Side-chain swaps in a nanobody against a Pseudomonadota cytoplasmic protein

The target was a cytoplasmic protein from Pseudomonadota, or possibly one domain of it. Its binding site spanned two helical segments, a strand bearing charged side chains, and proline-containing loops.

Target sequence: MNAYRLVISRHGRLLGQFDSETPWAGDAIRDLLQRLPECDGYRTELFIAREERRLLESGPGGLKVLGREPLFQPLPITALLSGTAPEEPLA

Starting nanobody (VHH) sequence: QLQLVESGGGLVQAGGSLRLSCTASGSVYEIGWFRQGPGKEREFVAYIFWGSGRAYYADSVKGRFTISRDNAKNTLYLQMNSLKSEDTAVYYCAAAYQSGGQLQAVWGKGTRVTVSS

The predicted pose of the binder on its target:
């Protein structure tokens, strides 16, 4: 499971964040970035969670999931932008 | 058109150090390093927002790698210490920059780092 988080600030103040787990999260973030230009004072920070910690309870019926916590790591904006990246030759 | 030129790759023994450089031909919003090991997907290593200087690192390199910049030379550095065999990869400089009001990506050609055990 991949969860994405875009943290949005303007003029040094935190405005909020956009979270998405949909297959189209990358496209959504690219669209948002184009609408949040640096020249208008916006700064954005992107995170990805490829794993999650699950809170479990053990009982007579087995394990019960009490909740889940995505394990966010930084992801550069460059990783989601279109552009020609060098292709590694196949062996 | 924005261009990125990497240098500094080479062969080094485990536990050793290397310093990579990336010179940009123009202004960037975000710039950093990715790497791709043999048969692996490309992964993020470290990046910096150019204006603020705020830096981020992949967990696998925290405490061993340091990213820095020289504004006068428009150059990004990656100091790699305590190198391990799993650090063997082609290292790419990559940047996000604005062109025509739109964020775009640009990638360097890469520089090879080989860590021998």
């Amino acid at each position: 499971m991949n969860a994405y988080r875009l943290v949005i600030s303007r003029h040094g103040r935190l405005l909020g964040q956009f979270d998405s787990e949909t297959p189209w999260a990358g496209d959504a973030i690219r669209d948002l970035l184009q609408r949040l230009p640096e020249c208008d004072g916006y700064r954005t920070e992107l995170f990805i969670a490829r794993e999650e910690r699950r809170l479990l309870e053990s009982g007579p019926g087995g394990l019960k999931v009490l909740g889940r916590e995505p394990l966010f790591q930084p992801l550069p904006i460059t990783a989601l932008l279109s552009g020609t990246a060098p292709e590694e030759p196949l062996a | 058109q924005l261009q990125l030129v990497e240098s500094g790759g080479g062969l080094v023994q485990a536990g050793g150090s290397l310093r990579l450089s990336c010179t940009a031909s123009g202004s960037v919003y975000e710039i950093g390093w990715f790497r791709q090991g043999p048969g692996k997907e490309r992964e993020f290593v470290a990046y910096i927002f150019w204006g603020s200087g705020r830096a981020y690192y992949a967990d696998s390199v925290k405490g061993r790698f340091t990213i820095s910049r020289d504004n006068a030379k428009n150059t990004l550095y990656l100091q790699m210490n305590s190198l391990k065999s799993e650090d063997t990869a082609v290292y790419y400089c990559a940047a996000a920059y604005q062109s025509g009001g739109q964020l775009q990506a640009v990638w360097g050609k890469g520089t090879r780092v080989t860590v021998s055990s």

All structures and binding effects described here were computed, and none was measured. Residues are numbered sequentially along each chain, without an antibody numbering scheme.

In the starting model, binder residues E30, F34, F44 and Y47 surrounded target P76. The binder's F49, R54 and Y56 met target E45 on the strand, while its L103 lay against the target's helical residues L33 and L81. Each design was made from, and compared with, the best sequence so far, called the template. All swaps were in the binder, whose variable loops are termed CDR1, CDR2 and CDR3.

1. E30M in CDR1, with A95L at the base of CDR3, was predicted to bind more weakly than the starting template. E30 had packed against target P76 and I77 and hydrogen-bonded to I77 and T78, whereas A95 had only grazed T78. The design could not be placed reliably on the target. Methionine cannot reproduce those hydrogen bonds and leucine needs more room, so either swap might have been responsible.

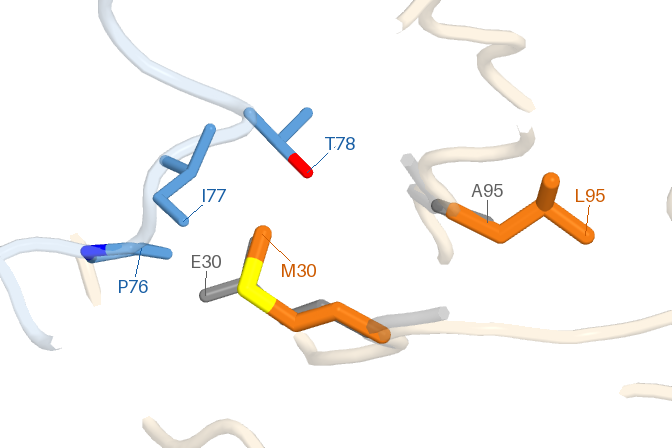
E30M and A95L overlaid on the template's pose near target P76, I77 and T78, with old side chains gray, new ones orange and target residues blue. Each close-up shows one of several predicted models, with close polar atoms joined by dashes; the description keeps to bonds found in a majority of the models.

2. L103I, in CDR3, gave a poorer predicted binder. The leucine had rested against target L33 and L81, and no dependable pose emerged with isoleucine. The two side chains are alike in size and hydrophobicity, which suggested that branching closer to the backbone suited this position less well.

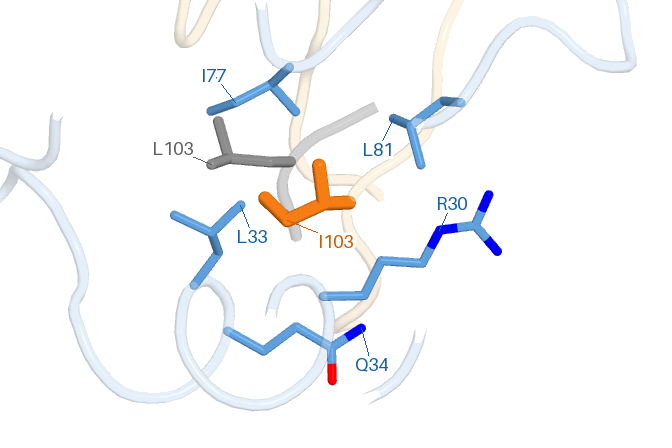
L103I beside target L33, Q34, I77 and L81.

3. Combining E30L with the CDR3 swap Q98K was expected to hurt binding. Leucine removed the polar group that had bonded to target I77 and T78, while lysine added charge at a position with no steady target contact. The binding geometry was uncertain, leaving the lost hydrogen bonds a plausible but unproven cause.

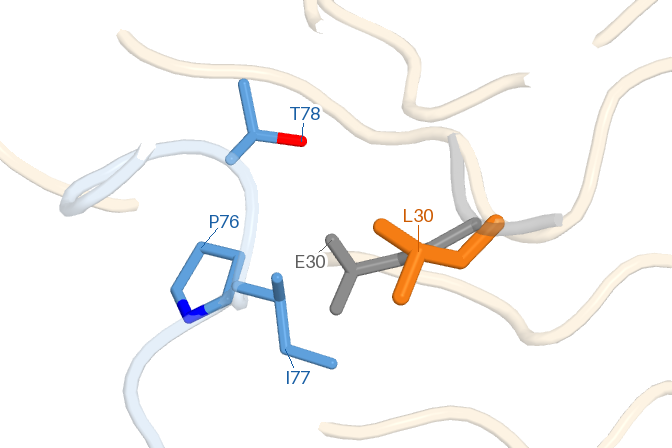
E30L overlaid on the template's pose near target P76, I77 and T78.

4. Q98F alone left predicted binding about the same, and the template was retained. Where glutamine had made no lasting contact, phenylalanine merely brushed target L33. Elsewhere, binder Y29 gained a hydrogen bond to target T44, and binder Y92 left target P86. The new ring apparently buried too little surface to matter.

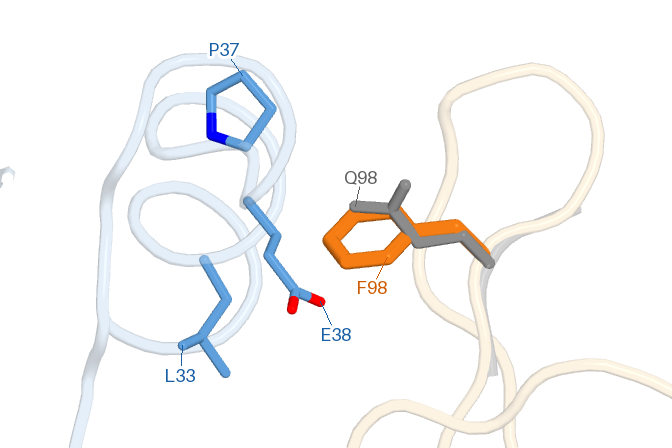
Q98F with target L33, P37 and E38.

5. The design carrying E30V and Y47W was inferior by the score. Y47, at the start of CDR2, had lain against target L75 and P76, next to the stretch held by binder E30. No trustworthy pose was obtained. Valine lacks a hydrogen-bonding side chain and tryptophan may have crowded the target loop, but their effects could not be separated.

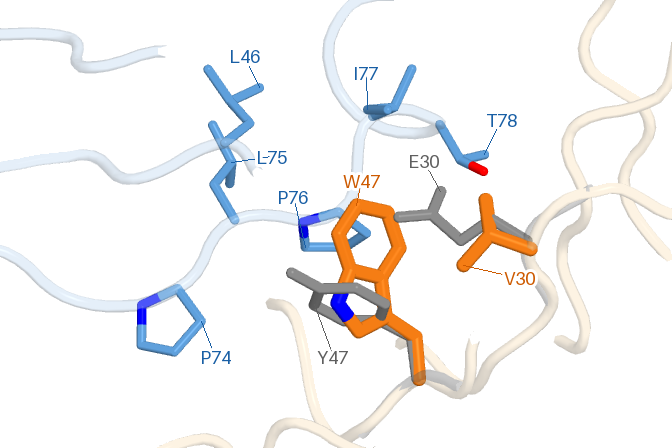
Y47W and E30V overlaid on the template's pose near target P74, L75, P76, I77 and T78.

6. With E30Q, the nanobody was predicted to bind much more tightly, and it became the template. Glutamine kept the packing and hydrogen bond with target I77, gave up P76 and T78, and bonded to the backbone of target T44. Unlike a carboxylate, its amide can donate as well as accept hydrogen bonds, which probably helped it link the target's strand and helix. Binder Y29 also gained a bond to T44, and binder F49 and Y56 reached target R43 and F47, respectively.

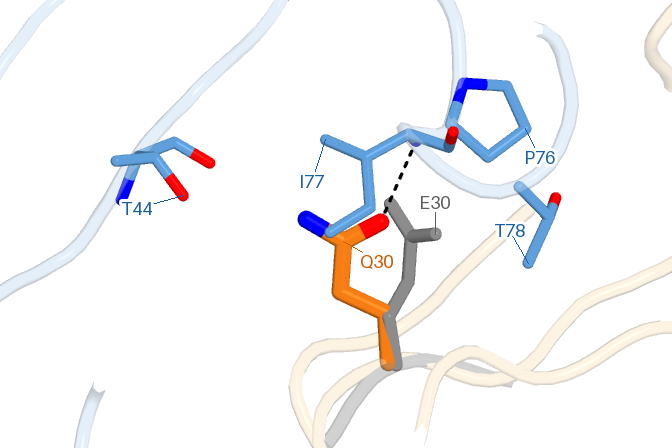
E30Q among target T44, P76, I77 and T78.

7. F49Y and Y56R, in the CDR2 region, together made a far poorer predicted binder. F49 had packed against target R43 and E45; the tyrosine instead lay on T44 and E45 and bonded to the T44 backbone, which binder Q30 released. R56 replaced a hydrogen bond to target E45 with a salt bridge but lost contact with target F47. The new polar contacts seemingly failed to repay those they displaced.

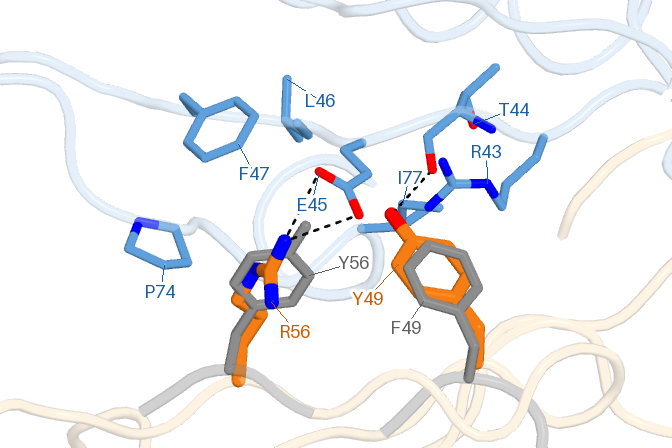
F49Y and Y56R with target R43, T44, E45, F47 and P74.

8. Pairing Y29W with Y47I was expected to hurt binding severely. In CDR1, Y29 had packed against target E38 and I77 and hydrogen-bonded to both the side chain and backbone of T44, while Y47 had covered target P76. The model gave no reliable placement. Losing either the hydroxyl at position 29 or the flat ring at 47 could have contributed.

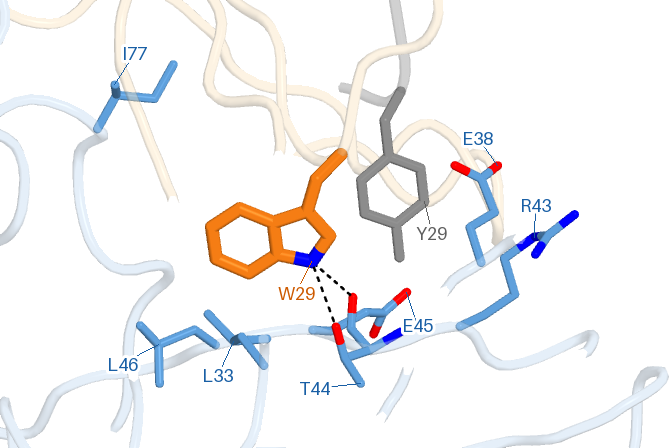
Y29W near target E38, T44 and I77.

9. G51D in CDR2 plus Q102R in CDR3 yielded a better predicted binder, and both swaps were carried forward. G51 had made no steady contact, and the aspartate sat near the like charge of target E38, normally an unfavorable arrangement. R102 only skimmed target Q34, as the glutamine had. These contacts did not explain the gain.

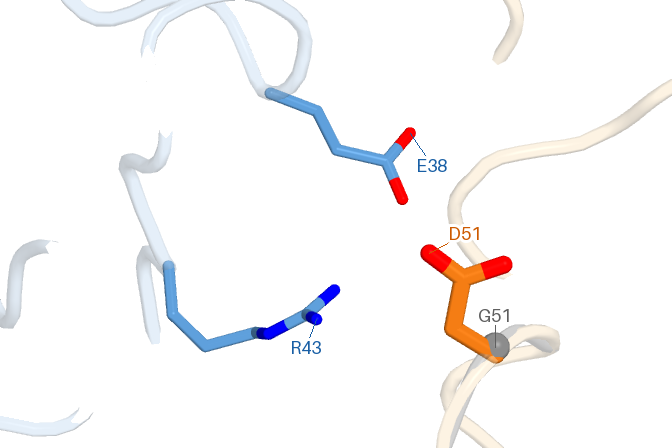
G51D with target E38 and R43.

10. After A95N and Q104H, near opposite ends of CDR3, the design was predicted to bind more weakly. Before and after, these positions made only marginal contact with target T78 and L81, respectively. Binder Q98 and L103 gained some packing, but binder Y29 lost a hydrogen bond to target T44, so the cost may have been indirect.

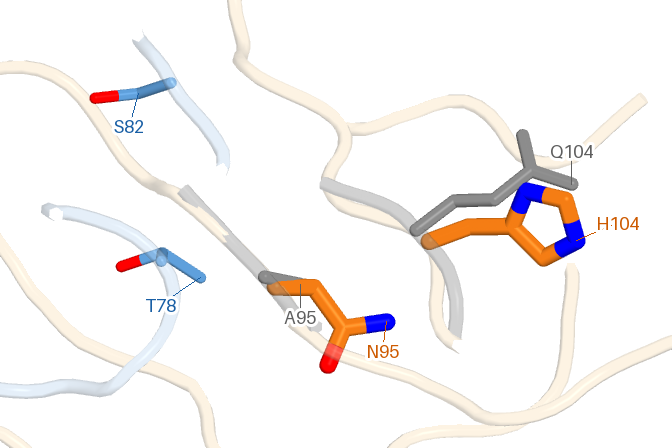
Q104H and A95N near target T78 and S82.

11. R54H in CDR2 with A96F in CDR3 was far inferior by the score. R54 had formed a salt bridge with target E45, and A96 had fitted against target I77. The resulting complex was too uncertain to interpret. A shorter, mostly neutral histidine would probably weaken the bridge, and phenylalanine might not fit where a methyl group had.

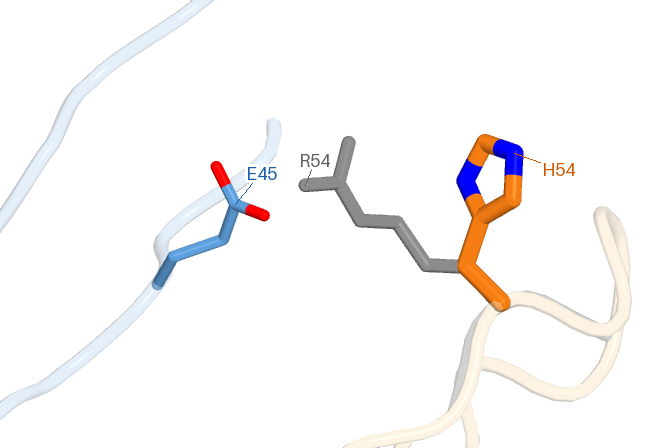
R54H overlaid on the template's pose beside target E45.

12. F49Y on its own was predicted to bind much more weakly. The ring kept target E45, exchanged R43 for I77 and hydrogen-bonded to the backbone of target L46. As in design 7, binder Q30 lost its bond to target T44, and binder F44 lost target P74. One added hydroxyl was thus enough for a large penalty, perhaps because satisfying it shifted the neighboring contacts.

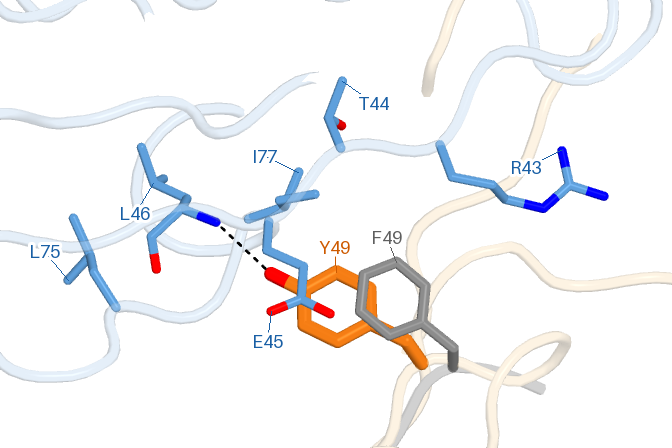
F49Y among target R43, T44, E45, L46 and I77.

13. The single swap Y47L produced a much poorer predicted binder. Tyrosine had packed against target L75 and P76, and with leucine the nanobody found no well-defined pose. Aromatic faces stack well against proline rings, so hydrophobicity alone was probably insufficient here, although loss of the hydroxyl may also have mattered.

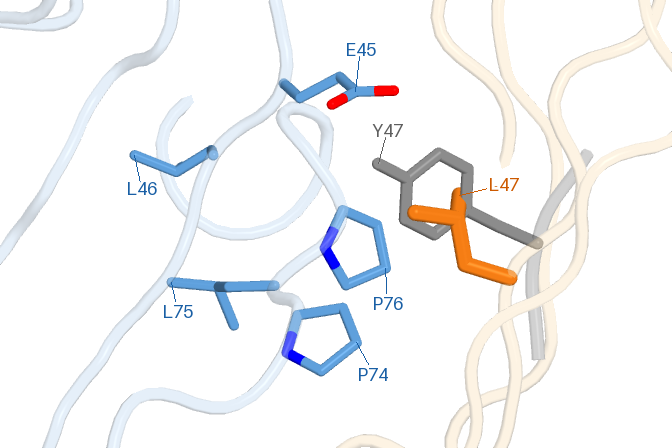
Y47L next to target P74, L75 and P76.

14. Y47I and L103W together were expected to hurt binding greatly. Y47 had covered target L75 and P76, while L103 had touched target L81 and bonded through its own backbone to target Q34. The new contacts could not be assigned with confidence. Both positions had already proved sensitive to single swaps, so either could have contributed.

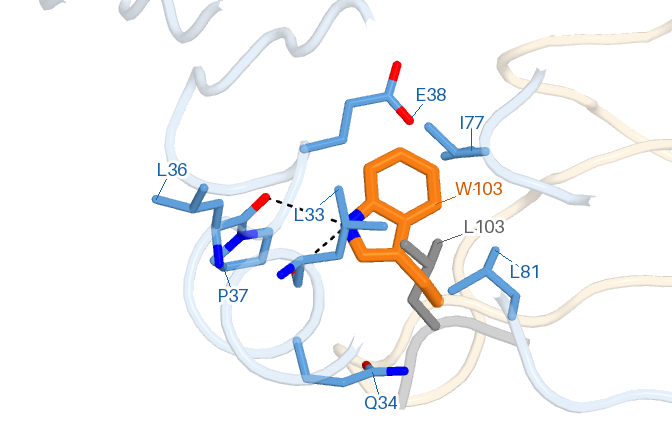
L103W with target L33, Q34, P37 and L81.

15. Q30E with Q98W was predicted to bind more tightly, and the pair entered the template. E30 recovered its original contacts with target P76 and T78, keeping I77 but giving up T44. Where Q98 had only grazed target P37, tryptophan packed against Q34, L36 and P37. Binder Y47 also gained a bond to the backbone of target L75. Since design 6 had favored glutamine at 30, the broad indole contact was the likelier source of the gain, but Q98W was never tested alone.

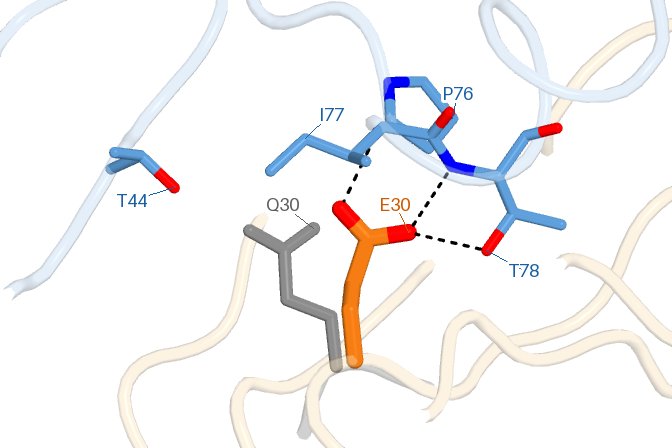
Q30E among target T44, P76, I77 and T78.

16. W98Y combined with L103A was markedly inferior by the score. Tyrosine touched target P37 and E38 but no longer reached Q34 or L36. Alanine kept the backbone bond to target Q34 and the contact with L81, yet lost L33. Both smaller side chains withdrew from the same patch, a plausible cause of the large loss that could not be pinned on either.

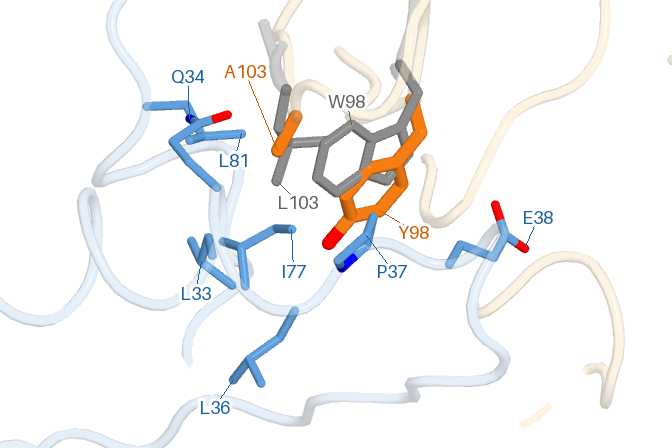
W98Y and L103A with target L33, Q34, L36, P37, E38 and L81.

17. F49L with A96S made a poorer predicted binder. F49 had spanned target R43, E45 and I77, whereas leucine reached only E45. Serine preserved alanine's backbone bond to target T78 and added packing against I77, but binder Y47 lost its bond to target L75. Reduced coverage at position 49 was a reasonable explanation, although the serine could not be excluded.

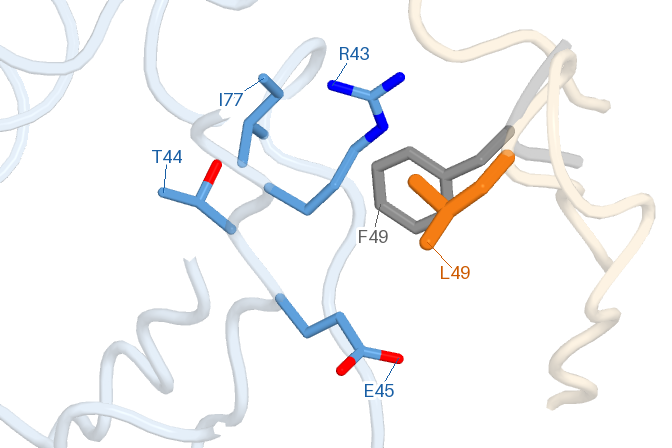
F49L near target R43, T44, E45 and I77.

Design 15 was the best overall, with a confidently modelled interface and far better predicted binding than the start. It differed from the starting sequence by G51D, Q98W and Q102R, position 30 having returned to glutamate.

Final sequence: QLQLVESGGGLVQAGGSLRLSCTASGSVYEIGWFRQGPGKEREFVAYIFWDSGRAYYADSVKGRFTISRDNAKNTLYLQMNSLKSEDTAVYYCAAAYWSGGRLQAVWGKGTRVTVSS

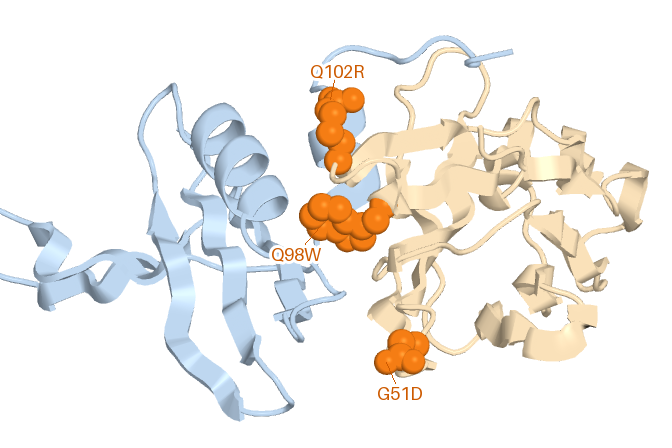
The whole final complex, with the target pale blue, the binder pale orange and the side chains that differ from the start as orange spheres.

Along target P74 to T78, the predictions favored a hydrogen-bonding side chain at binder position 30 and tyrosine at 47, supported by the unvaried F34 and F44. Glutamine beat glutamate at 30 in the only isolated comparison, although the best design carried glutamate. Against the target strand, they favored phenylalanine at binder position 49, along with Y29 bonding to target T44, and R54 and Y56 engaging target E45; these last three were varied only in pairs. Around target L33 to P37 and L81, they favored leucine at binder position 103 and, tentatively, a broad tryptophan ring at 98. Binder D51 and R102 were favored as a pair, with D51 forming a salt bridge to target R43 in the final model.

The clearest swaps to avoid, each predicted to weaken binding alone, were F49Y, Y47L and L103I. Hydrophobic residues at binder position 30 and larger ones at 95 or 96 were also disfavored, though always alongside another swap. In these models, the target called for closely matched shapes and well-placed polar groups, and even conservative swaps could be costly.